Minibinder variants against an AsnC family transcriptional regulator

The target was an AsnC family transcriptional regulator.

Target sequence: MENSLWEVQGDAVPNPIRVDDTDLAILSELSKDGRIPNNVLASKVGVAPSTCLGRVKALHTARVITGYHAAINEKLLGVSVNAMVSILVSPSARDRLLASAKSLQQLPEVKEVFVLGGSPDLLVRVATRSIEDLRTFVATHLGANRAFSSTQTAIIFEHLS

Starting binder: SGADDPAERELLREIEKLMPGVDPEEVERVWRDSPNNRMFLRQFRENKGNPERRGWIAIAAAVVLQKEYERRKAAQ

Every structure and every judgment of binding here came from prediction, not measurement.

The first variant combined Leu18Tyr, Trp56Asp and Lys67Ser. In binder helix 4, Trp56 had rested on the target's Asn82, Arg125 and Ile156, while Lys67 had touched its Pro120 and hydrogen-bonded to its Gln152. Leu18, in helix 1, had no lasting contact. Versus the starting design, the variant was predicted to bind worse, and it could not be placed reliably. Trading a broad aromatic ring for a small charged group was a plausible cause, though not isolated. The start remained the working design.

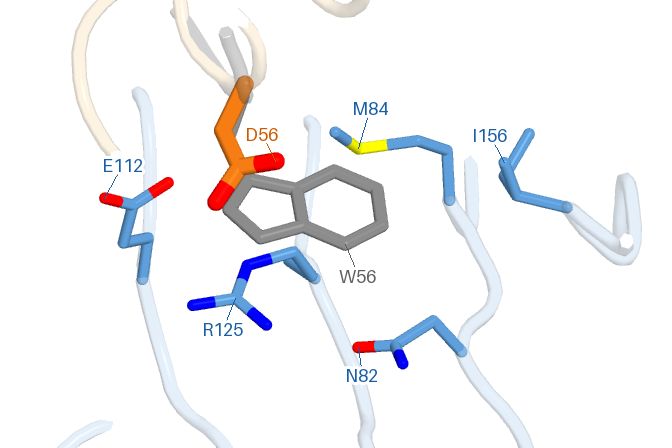
Trp56Asp on the earlier pose near target Asn82, Arg125 and Ile156, with the old side chain gray, the new one orange and target residues blue. Dashes in these pictures mark polar contacts in a single prediction; the discussion ignores those that don't recur across predictions.

Ile59Met altered a helix 4 residue lying against the target's Met84, Ile156 and His159. This variant was expected to hold the target more loosely, and no dependable pose emerged. Since methionine is also hydrophobic, isoleucine's branched shape may have mattered.

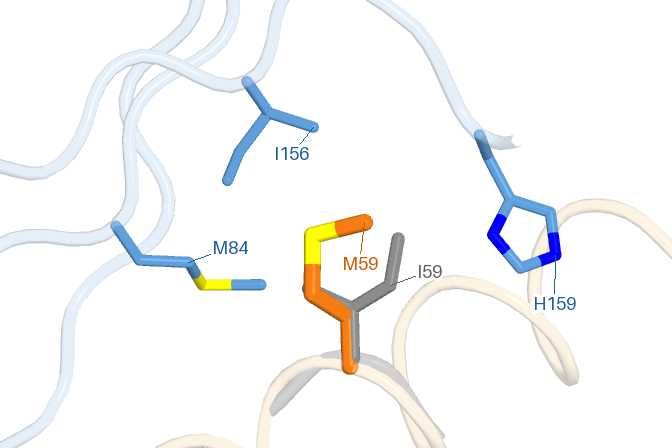
Ile59Met on the earlier pose, with target Met84, Ile156 and His159.

Ala60Met lengthened a helix 4 side chain that touched the target's Phe114. Per the model, it probably impaired recognition. The binder's position became uncertain, suggesting little spare room beside that ring.

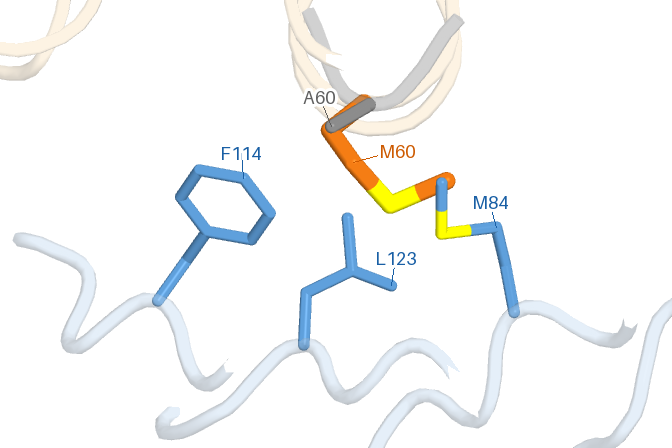
Ala60Met on the earlier pose, with target Met84, Phe114 and Leu123.

Lys48Arg came with Lys67Met. The binder's Lys48, in a loop, had no regular partner, while Lys67 met the target's Pro120 and Gln152. The predicted consequence for complex formation was a gain, and this became the working design. Arg48 lay against the target's helical Ser31 and Lys32, hydrogen-bonding to Ser31. Met67 gave up the Gln152 bond but stayed on Pro120, whose nonpolar ring may suit an uncharged neighbor. Either replacement could have been responsible.

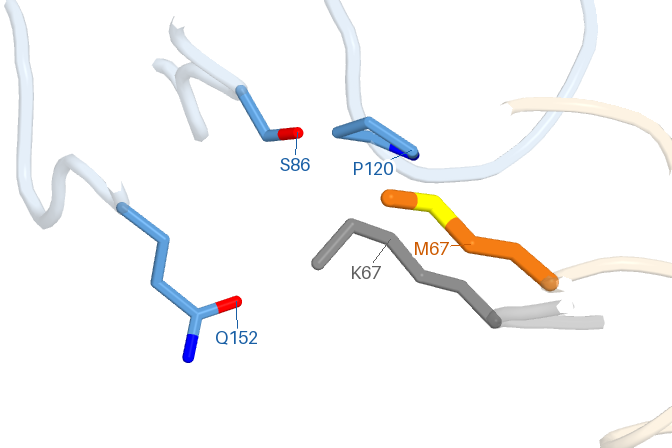
Lys67Met with target Ser86, Pro120 and Gln152.

The next variant carried Glu8Met, Arg48Pro and Ile59Gln. Glu8, in helix 1, had no stable contact; Arg48 had met the target's Ser31 and Lys32, and Ile59 its Met84 and Ile156. Against the working design, it was predicted to lose heavily on binding. The binder sat differently, with Met8 and Pro48 unengaged and Gln59 only grazing the target's Ile131. Removing arginine's hydrogen bond and making a hydrophobic contact polar could both have contributed.

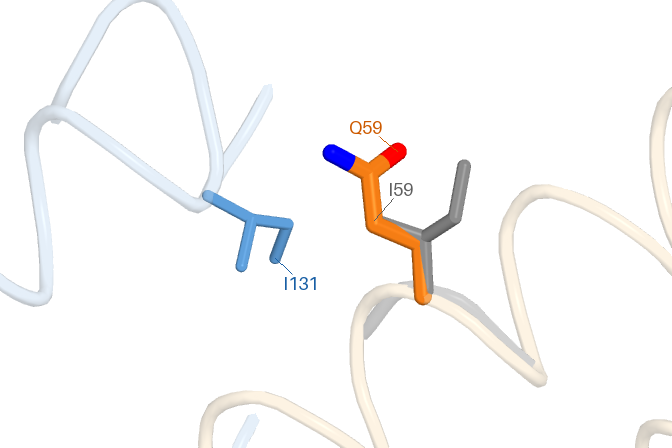
Ile59Gln near target Ile131, with the old binder laid onto the new pose.

Asn50Val, Arg53Tyr and Ala60Trp followed. The binder's loop residue Asn50 had brushed the target's Ala71. In helix 4, Arg53 had formed a salt bridge with target Glu112, and Ala60 had fitted against target Met84 and Phe114. Computed binding was far worse than for the working design, with no trustworthy pose. Tyrosine could not supply the positive charge, and tryptophan probably crowded the space around position 60.

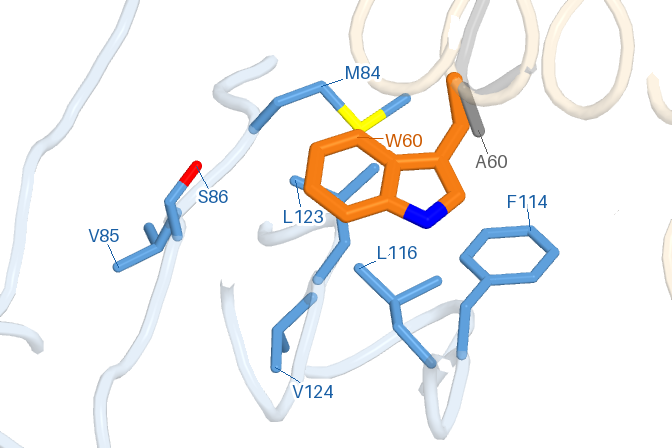
Ala60Trp on the earlier pose, with target Met84, Phe114, Leu116 and Leu123.

Another variant joined Gln43Ile, Ala60Tyr and Val64Ile. Gln43, in helix 3, had skimmed the target's Phe114; in helix 4, Ala60 had touched its Met84 and Phe114, and Val64 its Leu116. The modelled grip was much looser. In a shifted pose, Ile43 met target Trp6 and Phe114, Ile64 added target Leu123, and Tyr60 added target Glu112 and a hydrogen bond to Arg125. The binder's Met39 reached target Trp6, Glu7 and Val8, but its Ile59 left Met84 and Ile156. Added bulk may have levered helix 4 out of place, at a cost the new contacts did not repay.

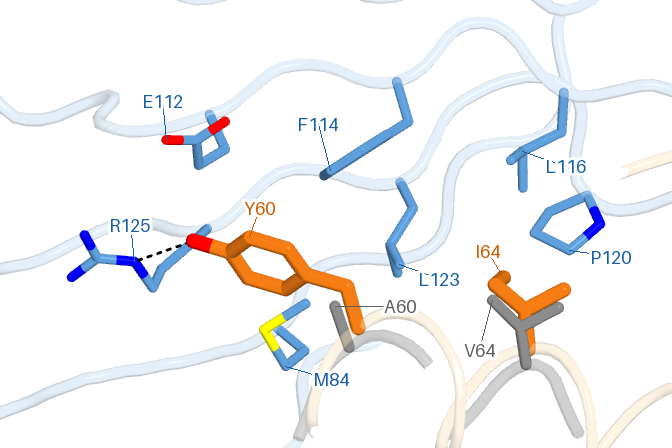
Ala60Tyr and Val64Ile with target Met84, Phe114, Leu116, Leu123 and Arg125.

Asn50Tyr and Glu52Gln changed two lightly engaged binder residues, Asn50 beside the target's Ala71, and Glu52, in helix 4, beside its Ile72 and Asn73. According to the model, the pair probably impaired recognition severely. No reliable placement was found, and such faint original contacts did not explain so large a loss.

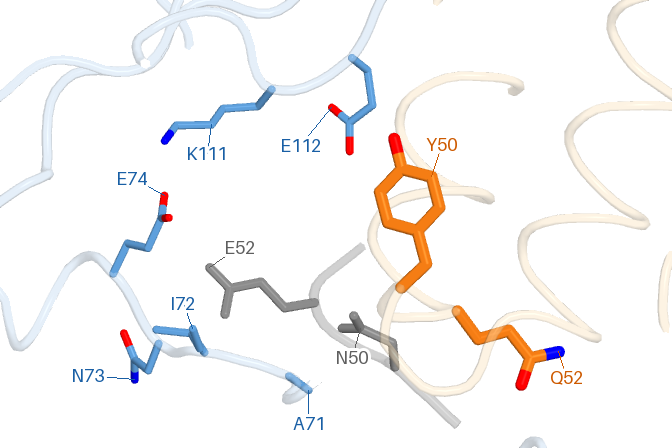
Asn50Tyr and Glu52Gln on the earlier pose, with target Ala71, Ile72 and Asn73.

Asn50Met and Glu52Asp revisited those light contacts, together with Glu68Trp at a helix 4 position lacking a steady partner. The computed effect on complex formation was a large loss, again without a settled pose. The binder's turn into helix 4 may have been sensitive to replacement, although Trp68 could not be excluded.

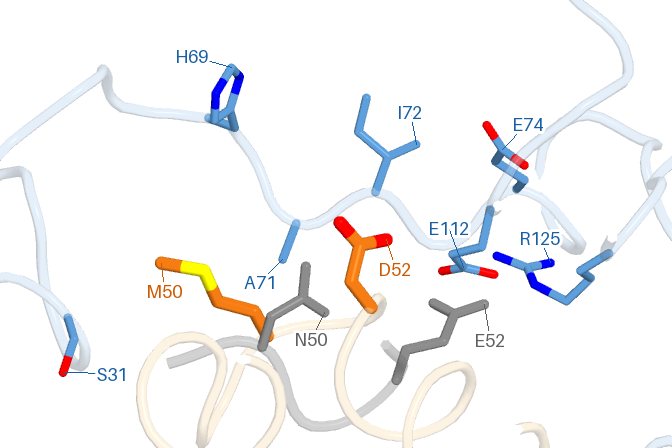
Glu52Asp and Asn50Met on the earlier pose, with target Ala71, Ile72 and Glu74.

Lys17Asn, Trp56Thr and Met67Ser were tried together. Lys17, in helix 1, had been unengaged, whereas Trp56 covered the target's Asn82, Arg125 and Ile156 and Met67 its Pro120. Against the working design, the variant was expected to lose by a wide margin. It had no convincing placement, plausibly because small polar side chains left both patches uncovered.

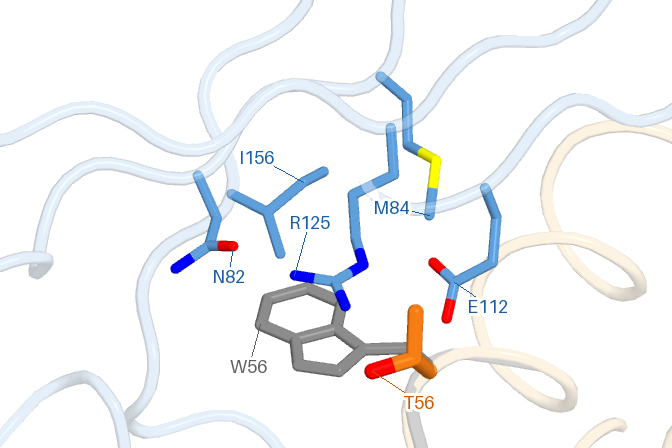
Trp56Thr on the earlier pose, with target Asn82, Arg125 and Ile156.

Arg53Lys exchanged the helix 4 residue that formed the salt bridge with the target's Glu112. Versus the working design, it was predicted to bind better, and it was carried forward. Lys53 kept both the packing and the bridge, while the binder's Ile59 lost contact with target Ile156. Lysine may have fitted the charge pair more comfortably, but the contacts showed no clear reason for the gain.

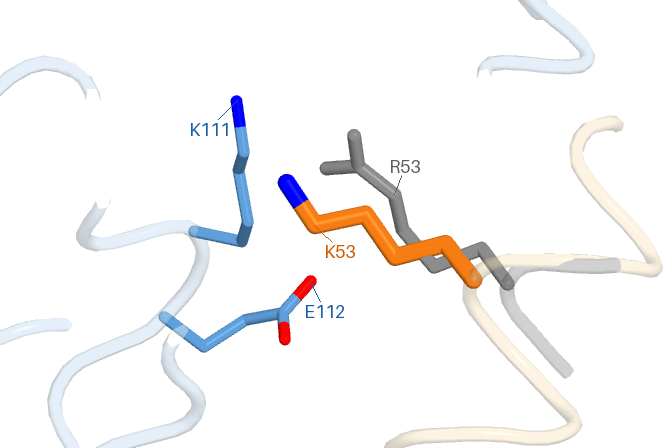
Arg53Lys with target Lys111 and Glu112.

Leu41Ala trimmed a helix 3 residue with no persistent target contact. In the prediction it held the target about as tightly as the working design, and it was not adopted. Ala41 was likewise unengaged, and the binder's Gln43 lost its contact with target Phe114, apparently at little cost.

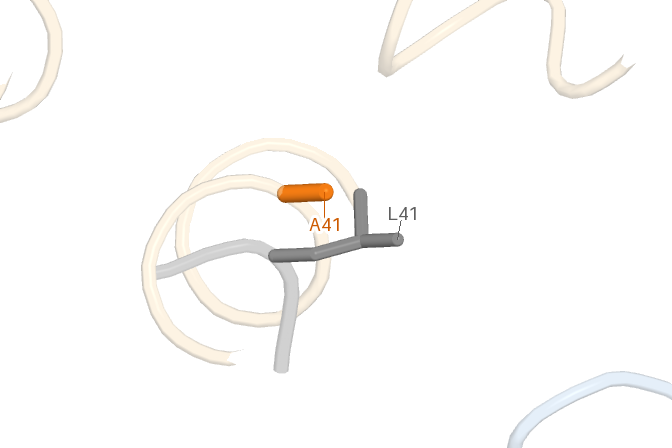
Leu41Ala, with no target residue near enough to draw.

Asp23Glu, in a loop, accompanied Gln43Val and Phe44Tyr in helix 3. Of the old residues, only Gln43 had consistently touched the target, at Phe114. Per the model, the set probably enhanced recognition, and all three entered the working design. None of the new side chains made a lasting contact, but the binder's Ile59 regained target Ile156. An indirect effect on how the helices sat was possible, with no single replacement earning the credit.

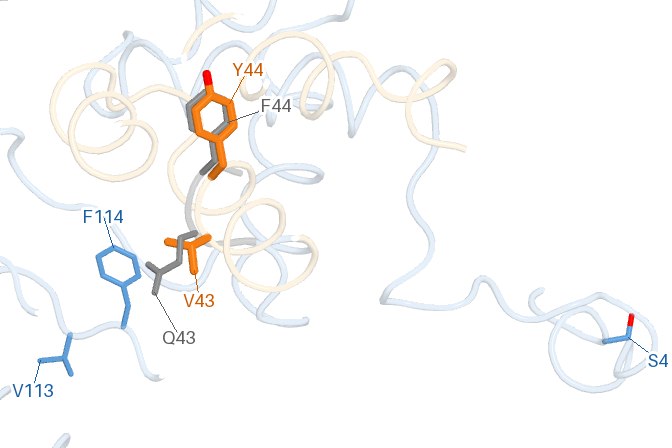
Gln43Val and Phe44Tyr with target Ser4, Val113 and Phe114.

Trp56Gln and Ile59Arg changed neighbors on one face of helix 4, which together had covered the target's Asn82, Met84, Arg125 and Ile156. For complex formation, the predicted result was a large loss. The binder could not be confidently positioned, probably because polar groups suited Met84 and Ile156 poorly.

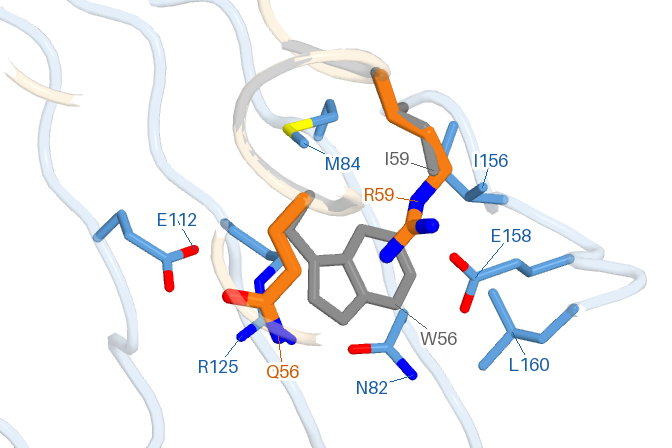
Trp56Gln and Ile59Arg on the earlier pose, with target Asn82, Met84, Arg125 and Ile156.

Phe40Tyr was paired with Glu52Gln. Phe40, in helix 3, had leaned on the target's Phe114, and Glu52 had brushed its Ile72 and Asn73. Against the working design, the pair lost heavily on computed binding and gave no dependable pose. Glu52Gln had now appeared in two large losses, which hinted that the glutamate mattered, but it was never tested alone.

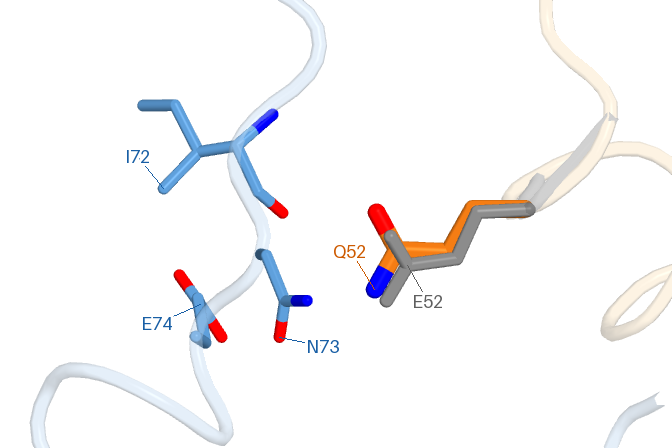
Glu52Gln on the earlier pose, with target Ile72, Asn73 and Glu74.

Arg48Ser, Lys53Asn and Trp56Asn came next. By then Arg48 only grazed the target's Ser31, while Lys53 paired with its Glu112 and Trp56 lay on its Asn82, Arg125 and Ile156. The variant was predicted to bind far worse than the working design, and its placement was unresolved. Losing the salt bridge and the aromatic ring together was a likely explanation.

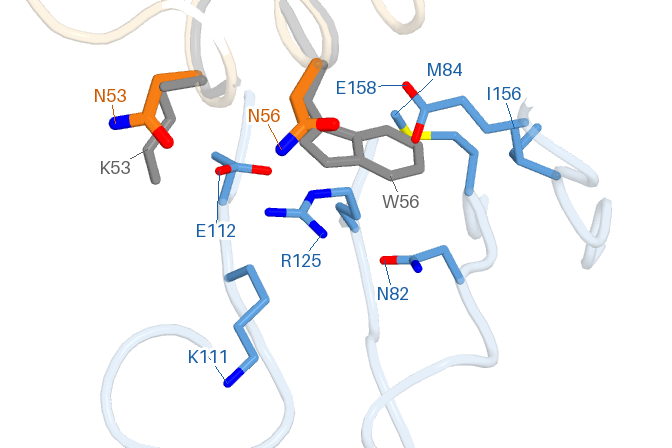
Trp56Asn and Lys53Asn on the earlier pose, with target Asn82, Glu112, Arg125 and Ile156.

Asn36His and Phe40Pro both fell in helix 3. Asn36 had touched the target's Leu116 and hydrogen-bonded to its Gly117 backbone, and Phe40 had met its Phe114. The modelled hold was much looser, with no credible pose. Proline may have disrupted the helix, and histidine may not have reproduced the backbone bond.

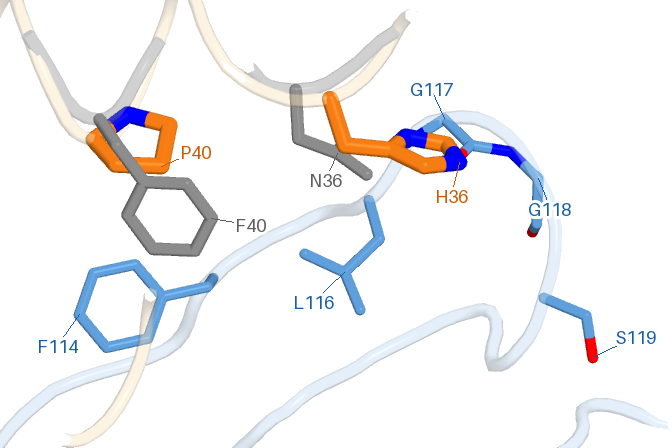
Asn36His and Phe40Pro on the earlier pose, with target Phe114, Leu116 and Gly117.

Val63Phe enlarged a helix 4 residue resting on the target's Leu123. By the model's account, it probably left recognition intact, and valine was retained. Phe63 also reached target Met84 and Ala154, while the binder's Ile59 lost target Ile156, so the changes may have cancelled out.

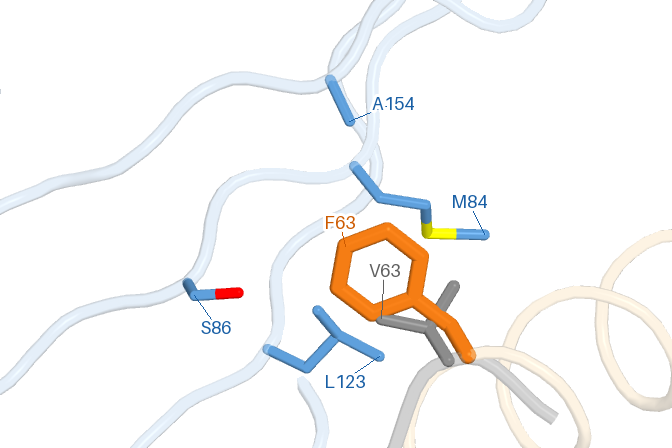
Val63Phe with target Met84, Leu123 and Ala154.

Phe40Leu replaced the helix 3 ring lying against the target's Phe114. The expected consequence for complex formation was a loss, so phenylalanine stayed. Leu40 still touched Phe114, which suggested that a nonpolar contact alone was not enough and that phenylalanine's size or flat shape fitted better.

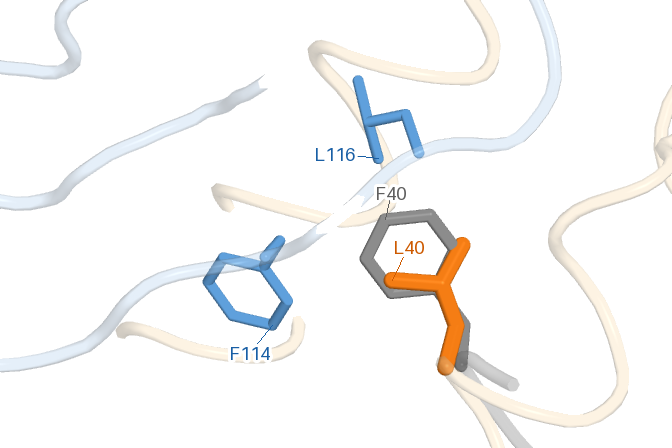
Phe40Leu with target Phe114 and Leu116.

The best design overall carried Asp23Glu, Gln43Val, Phe44Tyr, Lys48Arg, Arg53Lys and Lys67Met. It was predicted to bind far better than the start, with a confidently modelled interface.

Final binder: SGADDPAERELLREIEKLMPGVEPEEVERVWRDSPNNRMFLRVYRENRGNPEKRGWIAIAAAVVLQMEYERRKAAQ

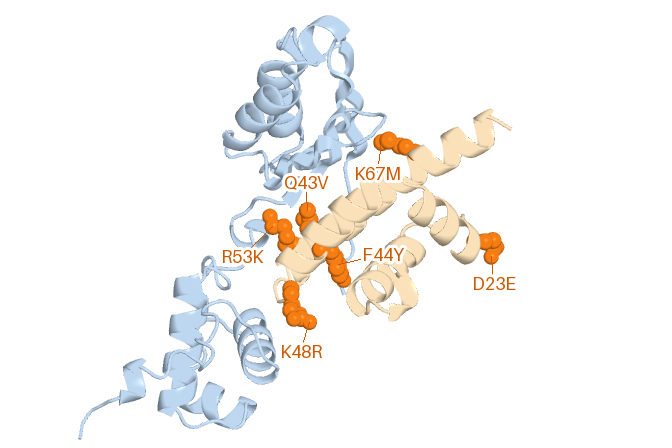
The whole final complex, with the target pale blue, the binder pale orange and side chains that differ from the start as orange spheres.

The predictions favored a largely hydrophobic face of binder helix 4 against the target's strands and adjoining loops: a broad aromatic Trp56 on Asn82, Arg125 and Ile156, a branched Ile59 on Met84 and Ile156, and a small Ala60 against Met84 and Phe114. The binder's Val63 and Val64 continued this face over target Leu123 and Leu116, with position 63 also accepting phenylalanine. From helix 3, Met39 and Phe40 covered target Phe114, and phenylalanine was preferred to leucine at 40.

Around that core, the favored design placed a positive charge at binder position 53 beside target Glu112, with lysine ahead of arginine. It set Met67 on target Pro120 and Pro35 on target Gly117, and kept hydrogen bonds from Asn36 and Arg71 to the target backbone at Gly117 and Ser119. The predictions argued against enlarging Ala60 or making Ile59 unbranched or polar. They also disfavored small or polar replacements for Trp56, proline in helix 3, and changes to Asn50 and Glu52, although that evidence came only from combined replacements. Extra contacts brought no predicted benefit in the variants where they came at the expense of Ile59's packing.